User: The target is the probable chemoreceptor glutamine deamidase CheD from Hyphomicrobiales: MFENMARVSVVQRSHYVTSDDKTVLSAVLGSCVAVCAFDETMGIGGMNHMLLPDAREGSQSANSKLYGANLMELLLNELYKKGARRQYLQFKLFGGGKLANNGFDAGERNIEFITEFVKNEKLNVVSSSLGGKSGRRIEFHPVSGRSRQKLLIDKPIETIAPVQTEVIPETGTMELF

The starting design is a 68-residue minibinder: QFFFDGLSPAEKEILRRILRRLRNDPENSAALVELAEEALMDLEEELQADEPFIDVGKGDPPDETYIN

Predicted starting complex, target first:
């Protein structure tokens, strides 16, 4: 299925829609969510790569929902302009990993948004792979809706022997790498 | 999207560790954390290019994950 096809990377905050059956869309996802949509009957599909604003920058929850809704509208409107029909649209959701250990979970925020959005809009989600602690590479064939993913496993940090000093200096002498 | 063609394997490993620290530091701005995560994901994909894909079948049940 995926051999001999043109790859198109869908970068953060963008979308791509096509009816070309020789095109595969790709995204690499950390805490971001990819929404894959396809109308198999009409032979058209697309993907967006969603990253909602972080509240630590003073953003309010309402602003994030409006931003996410706009990203979804851009994807859906492009699908409709190219001939997709809402009654035939099917969706697959990927991403939302918890990769940062910094007190905020951007993946959870993105998952919460898209989960509520698809519920409220009654979208037909036919599969999903959300959450976890790993990044993902995904490939999606828009015309058929076939997809595949690869988990990007963080390798354990090799143990670094403690640096022993007889005097604790103000500057570090560390084996960082 | 980031590209790392000019770096040796050892330099890429050093960069991976630096990006993880930037992503994880609670004192860093959201913009820096987002940039670090974006760069880190592109680097990880390059470093794991040979790992196999797993098919996610068309029509898989929607209740296999976080969708309620």
């Amino acid at each position: 299925m995926f051999e001999n096809m043109a790859r198109v990377s869908v970068v953060q905050r963008s979308h791509y829609v096509t009816s070309d059956d020789k095109t595969v869309l790709s995204a690499v996802l950390g805490s971001c969510v990819a929404v894959c949509a396809f109308d198999e009957t009409m032979g058209i599909g697309g993907m967006n790569h969603m990253l909602l604003p972080d509240a630590r920058e003073g953003s309010q929850s309402a602003n994030s929902k409006l931003y996410g809704a706009n990203l979804m509208e851009l994807l859906l409107n492009e699908l409709y302009k190219k001939g997709a029909r809402r009654q035939y649209l099917q969706f697959k959701l990927f991403g939302g990993g918890k990769l940062a250990n910094n007190g905020f979970d951007a993946g959870e925020r993105n998952i919460e948004f898209i989960t509520e959005f698809v519920k409220n809009e009654k979208l037909n989600v036919v599969s999903s792979s959300l959450g976890g602690k790993s990044g993902r590479r995904i490939e999606f064939h828009p015309v058929s809706g076939r997809s595949r993913q690869k988990l990007l496993i963080d390798k354990p940090i090799e143990t670094i022997a403690p640096v022993q000093t007889e005097v604790i200096p103000e500057t570090g002498t560390m084996e960082l790498f | 999207q980031f590209f790392f063609d000019g770096l040796s394997p050892a330099e890429k490993e050093i960069l991976r560790r630096i990006l993880r620290r930037l992503r994880n530091d609670p004192e860093n701005s959201a913009a820096l954390v987002e940039l670090a995560e974006e760069a880190l994901m592109d680097l990880e994909e390059e470093l794991q290019a040979d790992e196999p894909f797993i098919d996610v079948g068309k029509g898989d049940p929607p209740d296999e994950t976080y969708i309620n």

Where does it sit?

Model: Its first helix lies against target loops around Leu99 and Asp154. Its second crosses target Gly30, Ser31 and Leu152, and the loop that follows runs along the target strand from Ser147 to Lys150. All structures and binding outcomes here are computed predictions, not measurements.

Each variant is compared with the parent sequence, the best design up to that point.

User: What happens with binder Ile54 to Pro?

Model: Predicted affinity falls, so Ile54 stays. In the parent sequence, this loop residue hydrogen bonds to target Gln149, backbone to backbone. The variant cannot be placed reliably. Proline lacks an amide hydrogen and restricts the backbone, so it probably pairs poorly with the strand.

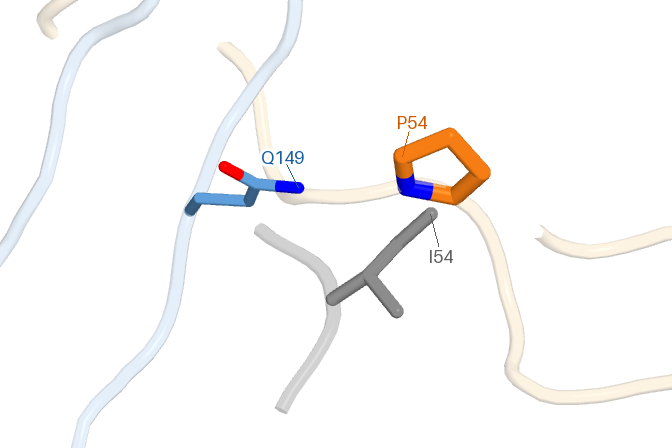
Binder Ile54 to Pro is overlaid on the parent pose near target Gln149, with the old side chain gray, the new one orange and target residues blue. Throughout, dashed lines are the polar contacts of just the one model drawn; the text counts only contacts that most of the models share.

User: And Glu44 to Leu, in the binder's second helix?

Model: Predicted affinity rises, and this becomes the parent sequence. Glu44 puts a negative charge close to target Asp154, whereas leucine rests against target Leu152, Ile153 and Asp154. Binder Arg16 also gains a salt bridge to Asp154, and binder Glu13 reaches target Pro156 and Ile157, though binder Arg20 loses a hydrogen bond to the target backbone. The likely benefit is that nonpolar contact replaces charge repulsion.

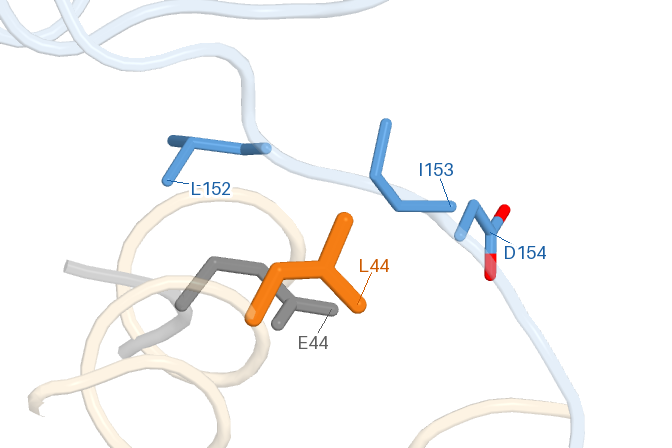
Binder Glu44 to Leu is shown with target Leu152, Ile153 and Asp154.

User: What about binder Glu13 to Arg?

Model: Predicted affinity is essentially unchanged, and Glu13 is kept. From the first helix, glutamate touches target Pro156, Ile157 and Ile160 and hydrogen bonds to the Ile157 backbone. Arginine makes no lasting contact, which suggests those interactions contribute little overall.

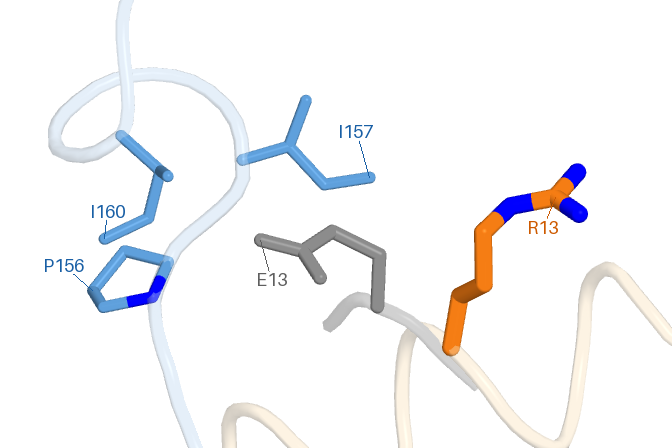
Binder Glu13 to Arg appears beside target Pro156, Ile157 and Ile160.

User: How does binder Ser29 to Tyr fare?

Model: Predicted affinity falls sharply, so serine remains. Ser29 lies in the loop between the helices without consistently touching the target, and the variant has no dependable pose. Lost contacts do not explain this. Perhaps the turn cannot accommodate a bulky ring.

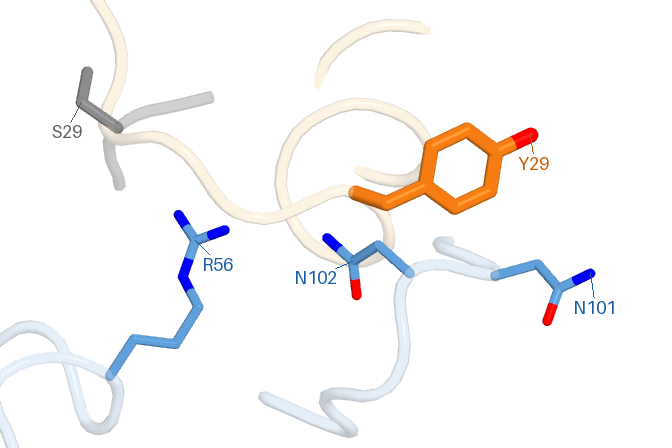
Binder Ser29 to Tyr is overlaid on the parent pose near target Arg56, Asn101 and Asn102.

User: What does Phe53 to Trp do in the binder's long loop?

Model: It causes a large fall in predicted affinity and is dropped. Phenylalanine lies against target Arg137, Glu139, Arg148, Gln149 and Lys150. Tryptophan keeps these neighbours and adds target Ile138, but binder Arg23, Pro26 and Leu44 lose interactions with target Leu99, Asn102 and Leu152, respectively. Fitting the larger ring may unsettle the rest of the interface.

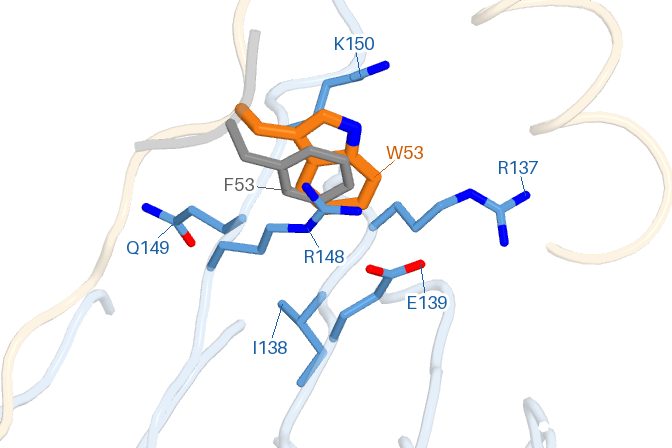
Binder Phe53 to Trp is shown with target Arg137 through Glu139 and Arg148 through Lys150.

User: And binder Lys12 to Gln?

Model: Predicted affinity falls steeply, so Lys12 stays. This first-helix lysine only grazes target Ile157, and glutamine has no stable contact. The binder shifts, gaining interactions with target Ser31 and Arg146 while losing some with Pro156, Asp154 and Asn102. Lysine may matter indirectly, since its own contact seems too slight to explain the result.

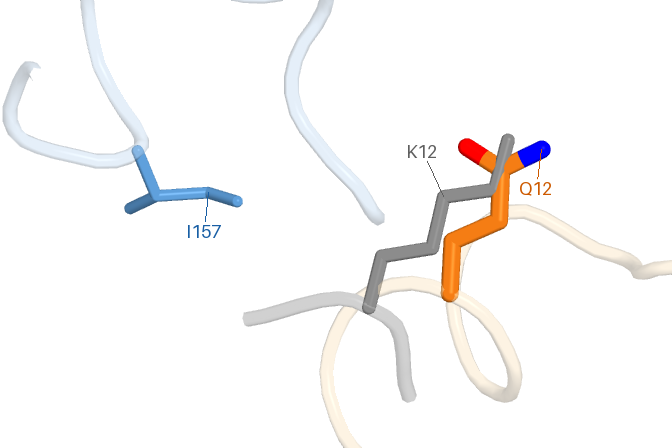
Binder Lys12 to Gln appears beside target Ile157.

User: What about Arg23 to Asn, further along that helix?

Model: The fall in predicted affinity is large, and arginine is retained. Binder Arg23 lies along target Leu99 and Ala100 and hydrogen bonds to the Leu99 backbone, while its own backbone bonds to target Asn102. No reliable placement emerges for the variant. Asparagine is probably too short to engage this loop in the same way.

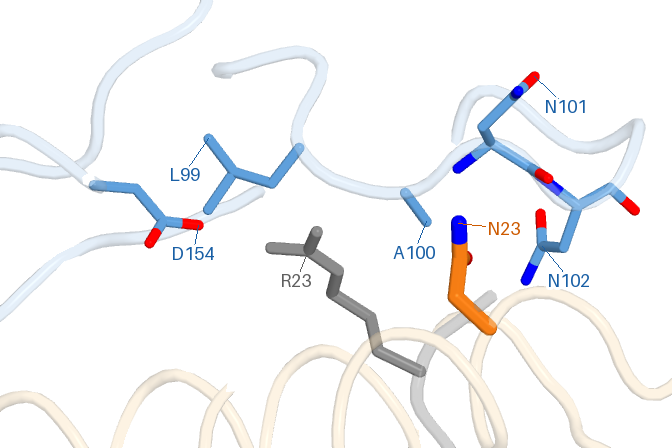
Binder Arg23 to Asn is overlaid on the parent pose near target Leu99 through Asn102 and Asp154.

User: How does binder Arg16 to His compare?

Model: Predicted affinity falls far below that of the parent sequence, which stands. From the first helix, arginine forms a salt bridge with target Asp154 and leans on Lys155 and Pro156. Histidine offers just a hydrogen bond to Asp154. Despite new hydrogen bonds elsewhere, binder Glu13 and Leu44 also lose contacts. A shorter, mostly neutral side chain seems a poor partner for this aspartate.

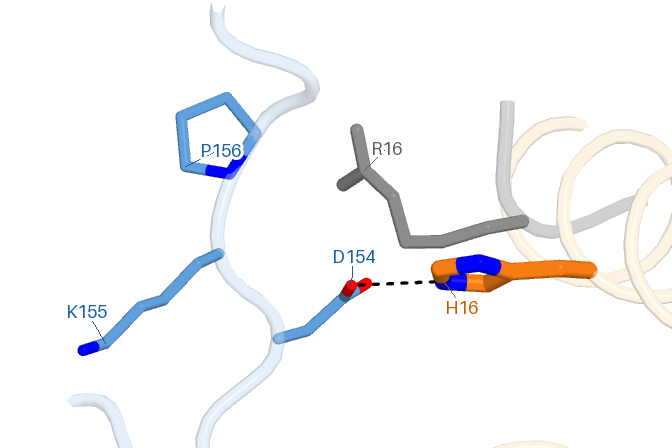
Binder Arg16 to His is shown with target Asp154, Lys155 and Pro156.

User: And Glu37 to Leu, in the binder's second helix?

Model: Predicted affinity falls heavily, so Glu37 stays. Glutamate sits against target Gly30 and Leu99 and hydrogen bonds to both the backbone and side chain of target Ser31. The variant's position is uncertain. Leucine's side chain cannot accept hydrogen bonds, which plausibly accounts for the loss.

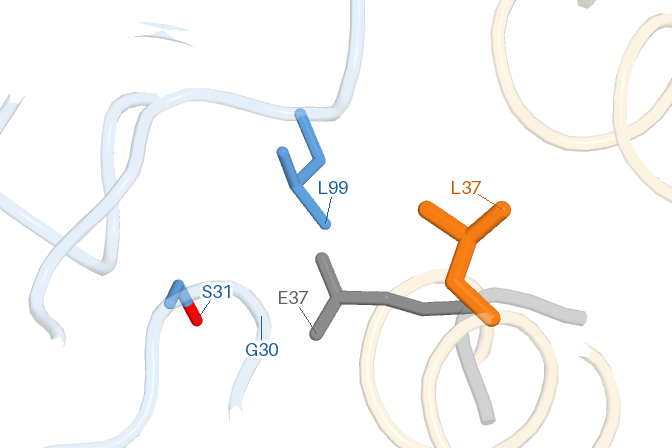
Binder Glu37 to Leu appears with target Gly30, Ser31 and Leu99.

User: What happens with binder Glu13 to Phe?

Model: Predicted affinity probably falls, and the substitution is not adopted. The ring only brushes target Ile157, giving up glutamate's hydrogen bond and wider contact, while binder Arg16 and Arg20 lose packing on the same target loop. Arginine at position 13 has similar losses without a penalty, so the contacts leave the difference unexplained.

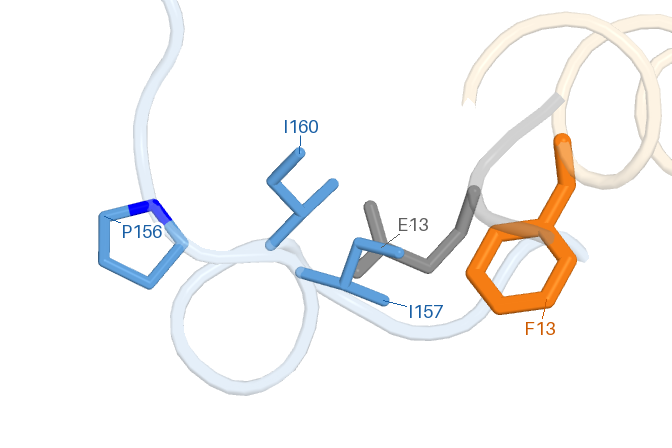
Binder Glu13 to Phe is shown beside target Pro156, Ile157 and Ile160.

User: What about binder Glu37 to Tyr?

Model: Predicted affinity falls, and glutamate is again kept. Tyrosine still touches target Gly30 and Leu99 and adds Val28, Leu29, Gly135 and Leu152, but the hydrogen bonds to Ser31 disappear and the binder moves. Together with the leucine variant, this suggests that nonpolar surface cannot replace a well-placed carboxylate here.

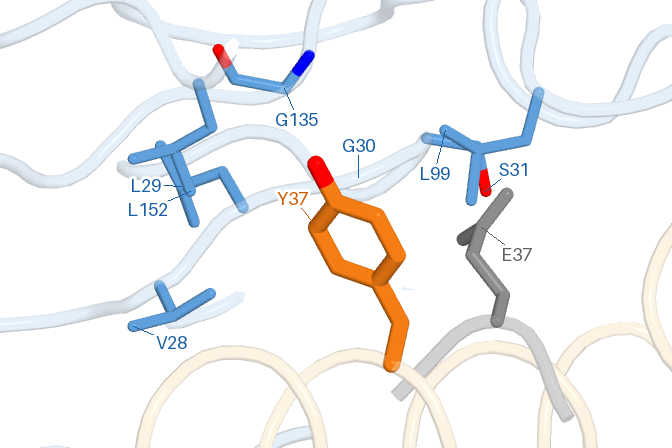
Binder Glu37 to Tyr is shown with target Val28 through Ser31, Leu99, Gly135 and Leu152.

User: And binder Arg16 to Asn?

Model: There is a steep fall in predicted affinity, leaving Arg16 in place. The variant has no trustworthy pose to compare with arginine's contacts at target Asp154, Lys155 and Pro156. As with histidine, the likely problem is lost reach and positive charge.

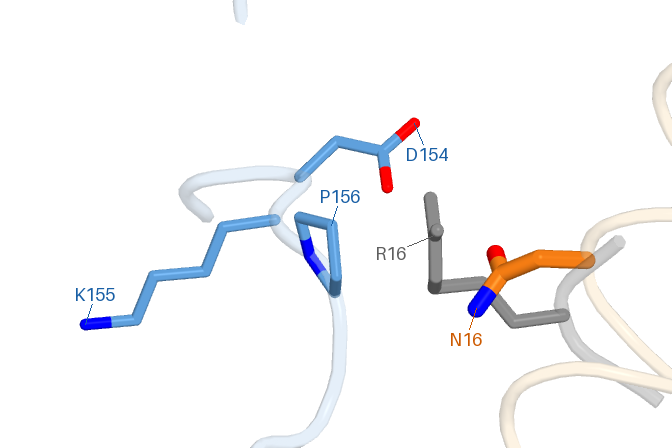
Binder Arg16 to Asn is overlaid on the parent pose near target Asp154, Lys155 and Pro156.

User: What does Pro9 to Tyr do in the binder's first helix?

Model: Predicted affinity holds about level, so the parent sequence is unchanged. Proline skims target Ile157 and Thr159, while tyrosine finds no consistent partner. The pose shifts, with binder Gln48 gaining a hydrogen bond to the backbone of target Leu151 as binder Glu13 and Arg16 lose contacts. Position 9 appears peripheral.

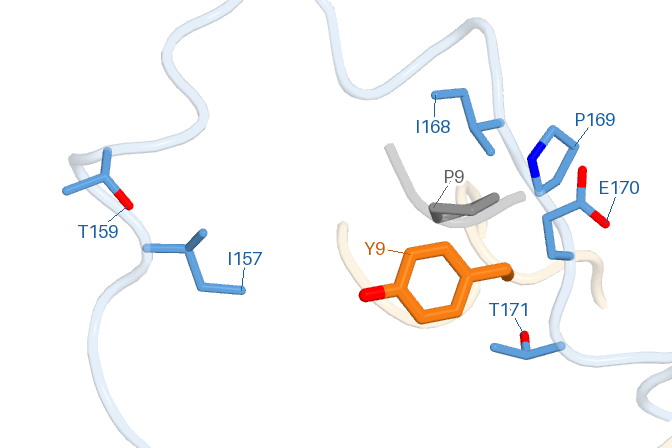
Binder Pro9 to Tyr appears with target Ile157, Thr159 and Ile168 through Thr171.

User: How does binder Lys12 to Met fare?

Model: Predicted affinity falls by a wide margin, and lysine remains. Its faint contact with target Ile157 goes. Elsewhere, binder Glu34 gains a hydrogen bond to target Ser31, and binder Pro26 loses one to target Arg56. Methionine and glutamine both remove a positive charge, which may be what matters, though the contacts do not show why.

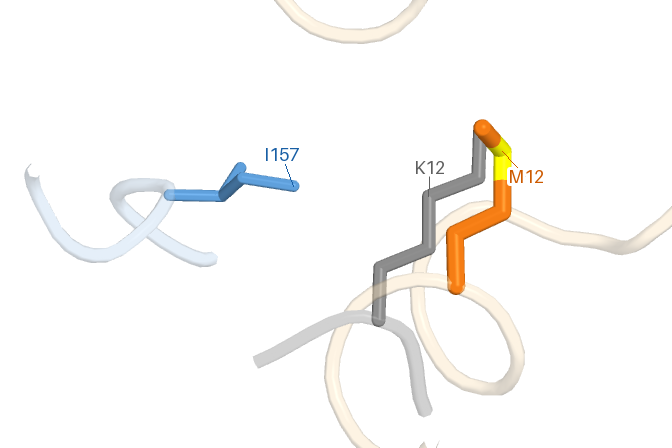
Binder Lys12 to Met is shown beside target Ile157.

User: And Val33 to Arg, in the binder's second helix?

Model: Predicted affinity rises, making this the new parent sequence. Valine hardly reaches target Arg56, whereas arginine forms a salt bridge with target Asp54 and lies against Phe104. Its length and charge seem to suit these acidic and aromatic neighbours, outweighing the contact that binder Arg23 loses with target Ala100.

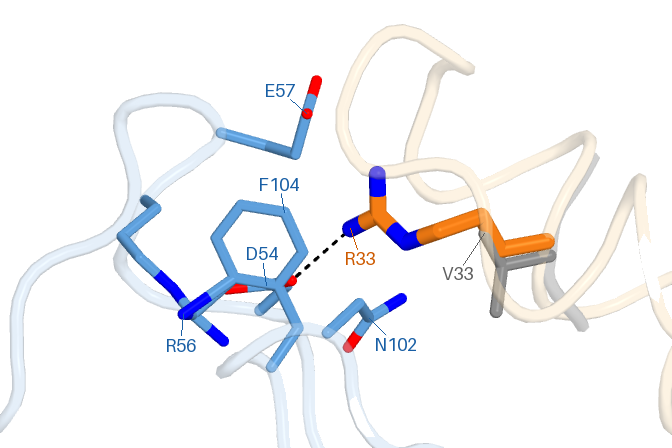
Binder Val33 to Arg appears with target Asp54, Arg56, Glu57, Asn102 and Phe104.

User: What about binder Arg17 to Met?

Model: Predicted affinity falls, so Arg17 stays. Neither side chain maintains contact with the target from this first-helix position. Binder Gln48 gains a hydrogen bond, but binder Glu13 and Arg16 lose contacts around target Pro156, so the effect may be indirect.

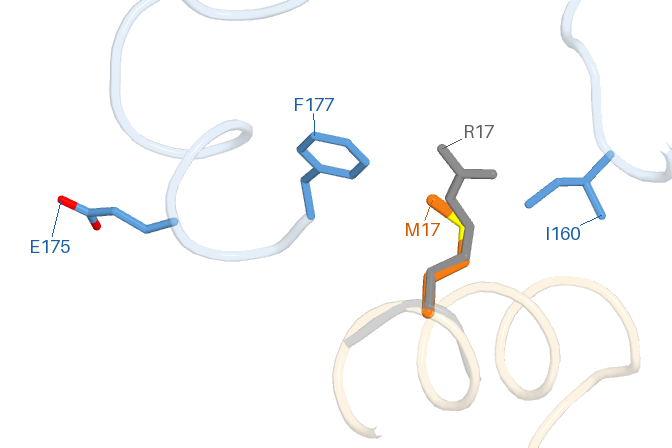
Binder Arg17 to Met is shown with target Ile160, Glu175 and Phe177.

User: Which design ranks highest overall?

Model: The binder carrying Glu44 to Leu and Val33 to Arg. Its predicted affinity is far above the starting design's, and its interface is modelled with confidence.

Its sequence is: QFFFDGLSPAEKEILRRILRRLRNDPENSAALRELAEEALMDLLEELQADEPFIDVGKGDPPDETYIN

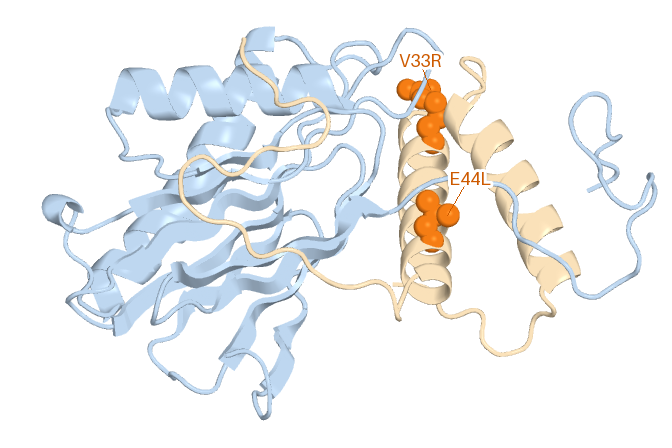
The final complex shows the target in pale blue and the binder in pale orange, with the substituted side chains, Arg33 and Leu44, as orange spheres.

User: What does this target want from a binder?

Model: The predictions favor long, positive side chains facing the target's aspartates: binder Arg16 and Arg20 at target Asp154, and binder Arg33 at target Asp54. They also favor a nonpolar Leu44 beside target Leu152, the carboxylate of Glu37 at target Ser31, and the reach of Arg23 along target Leu99. In the binder's long loop, they prefer a phenylalanine-sized ring at position 53 and a backbone at 54 that can pair with target Gln149.

Binder Glu34 and Glu45 form salt bridges with target Arg13 and Arg137, and binder Met41 and Val56 add nonpolar contact, although no variant tests them.

On the binder, the predictions argue against a negative charge at 44, shorter neutral residues at 16 or 23, hydrophobic replacements at 37, extra bulk at 29 or 53, and proline at 54. They also favor keeping Lys12 and Arg17, so a residue with little direct contact is not necessarily free to change.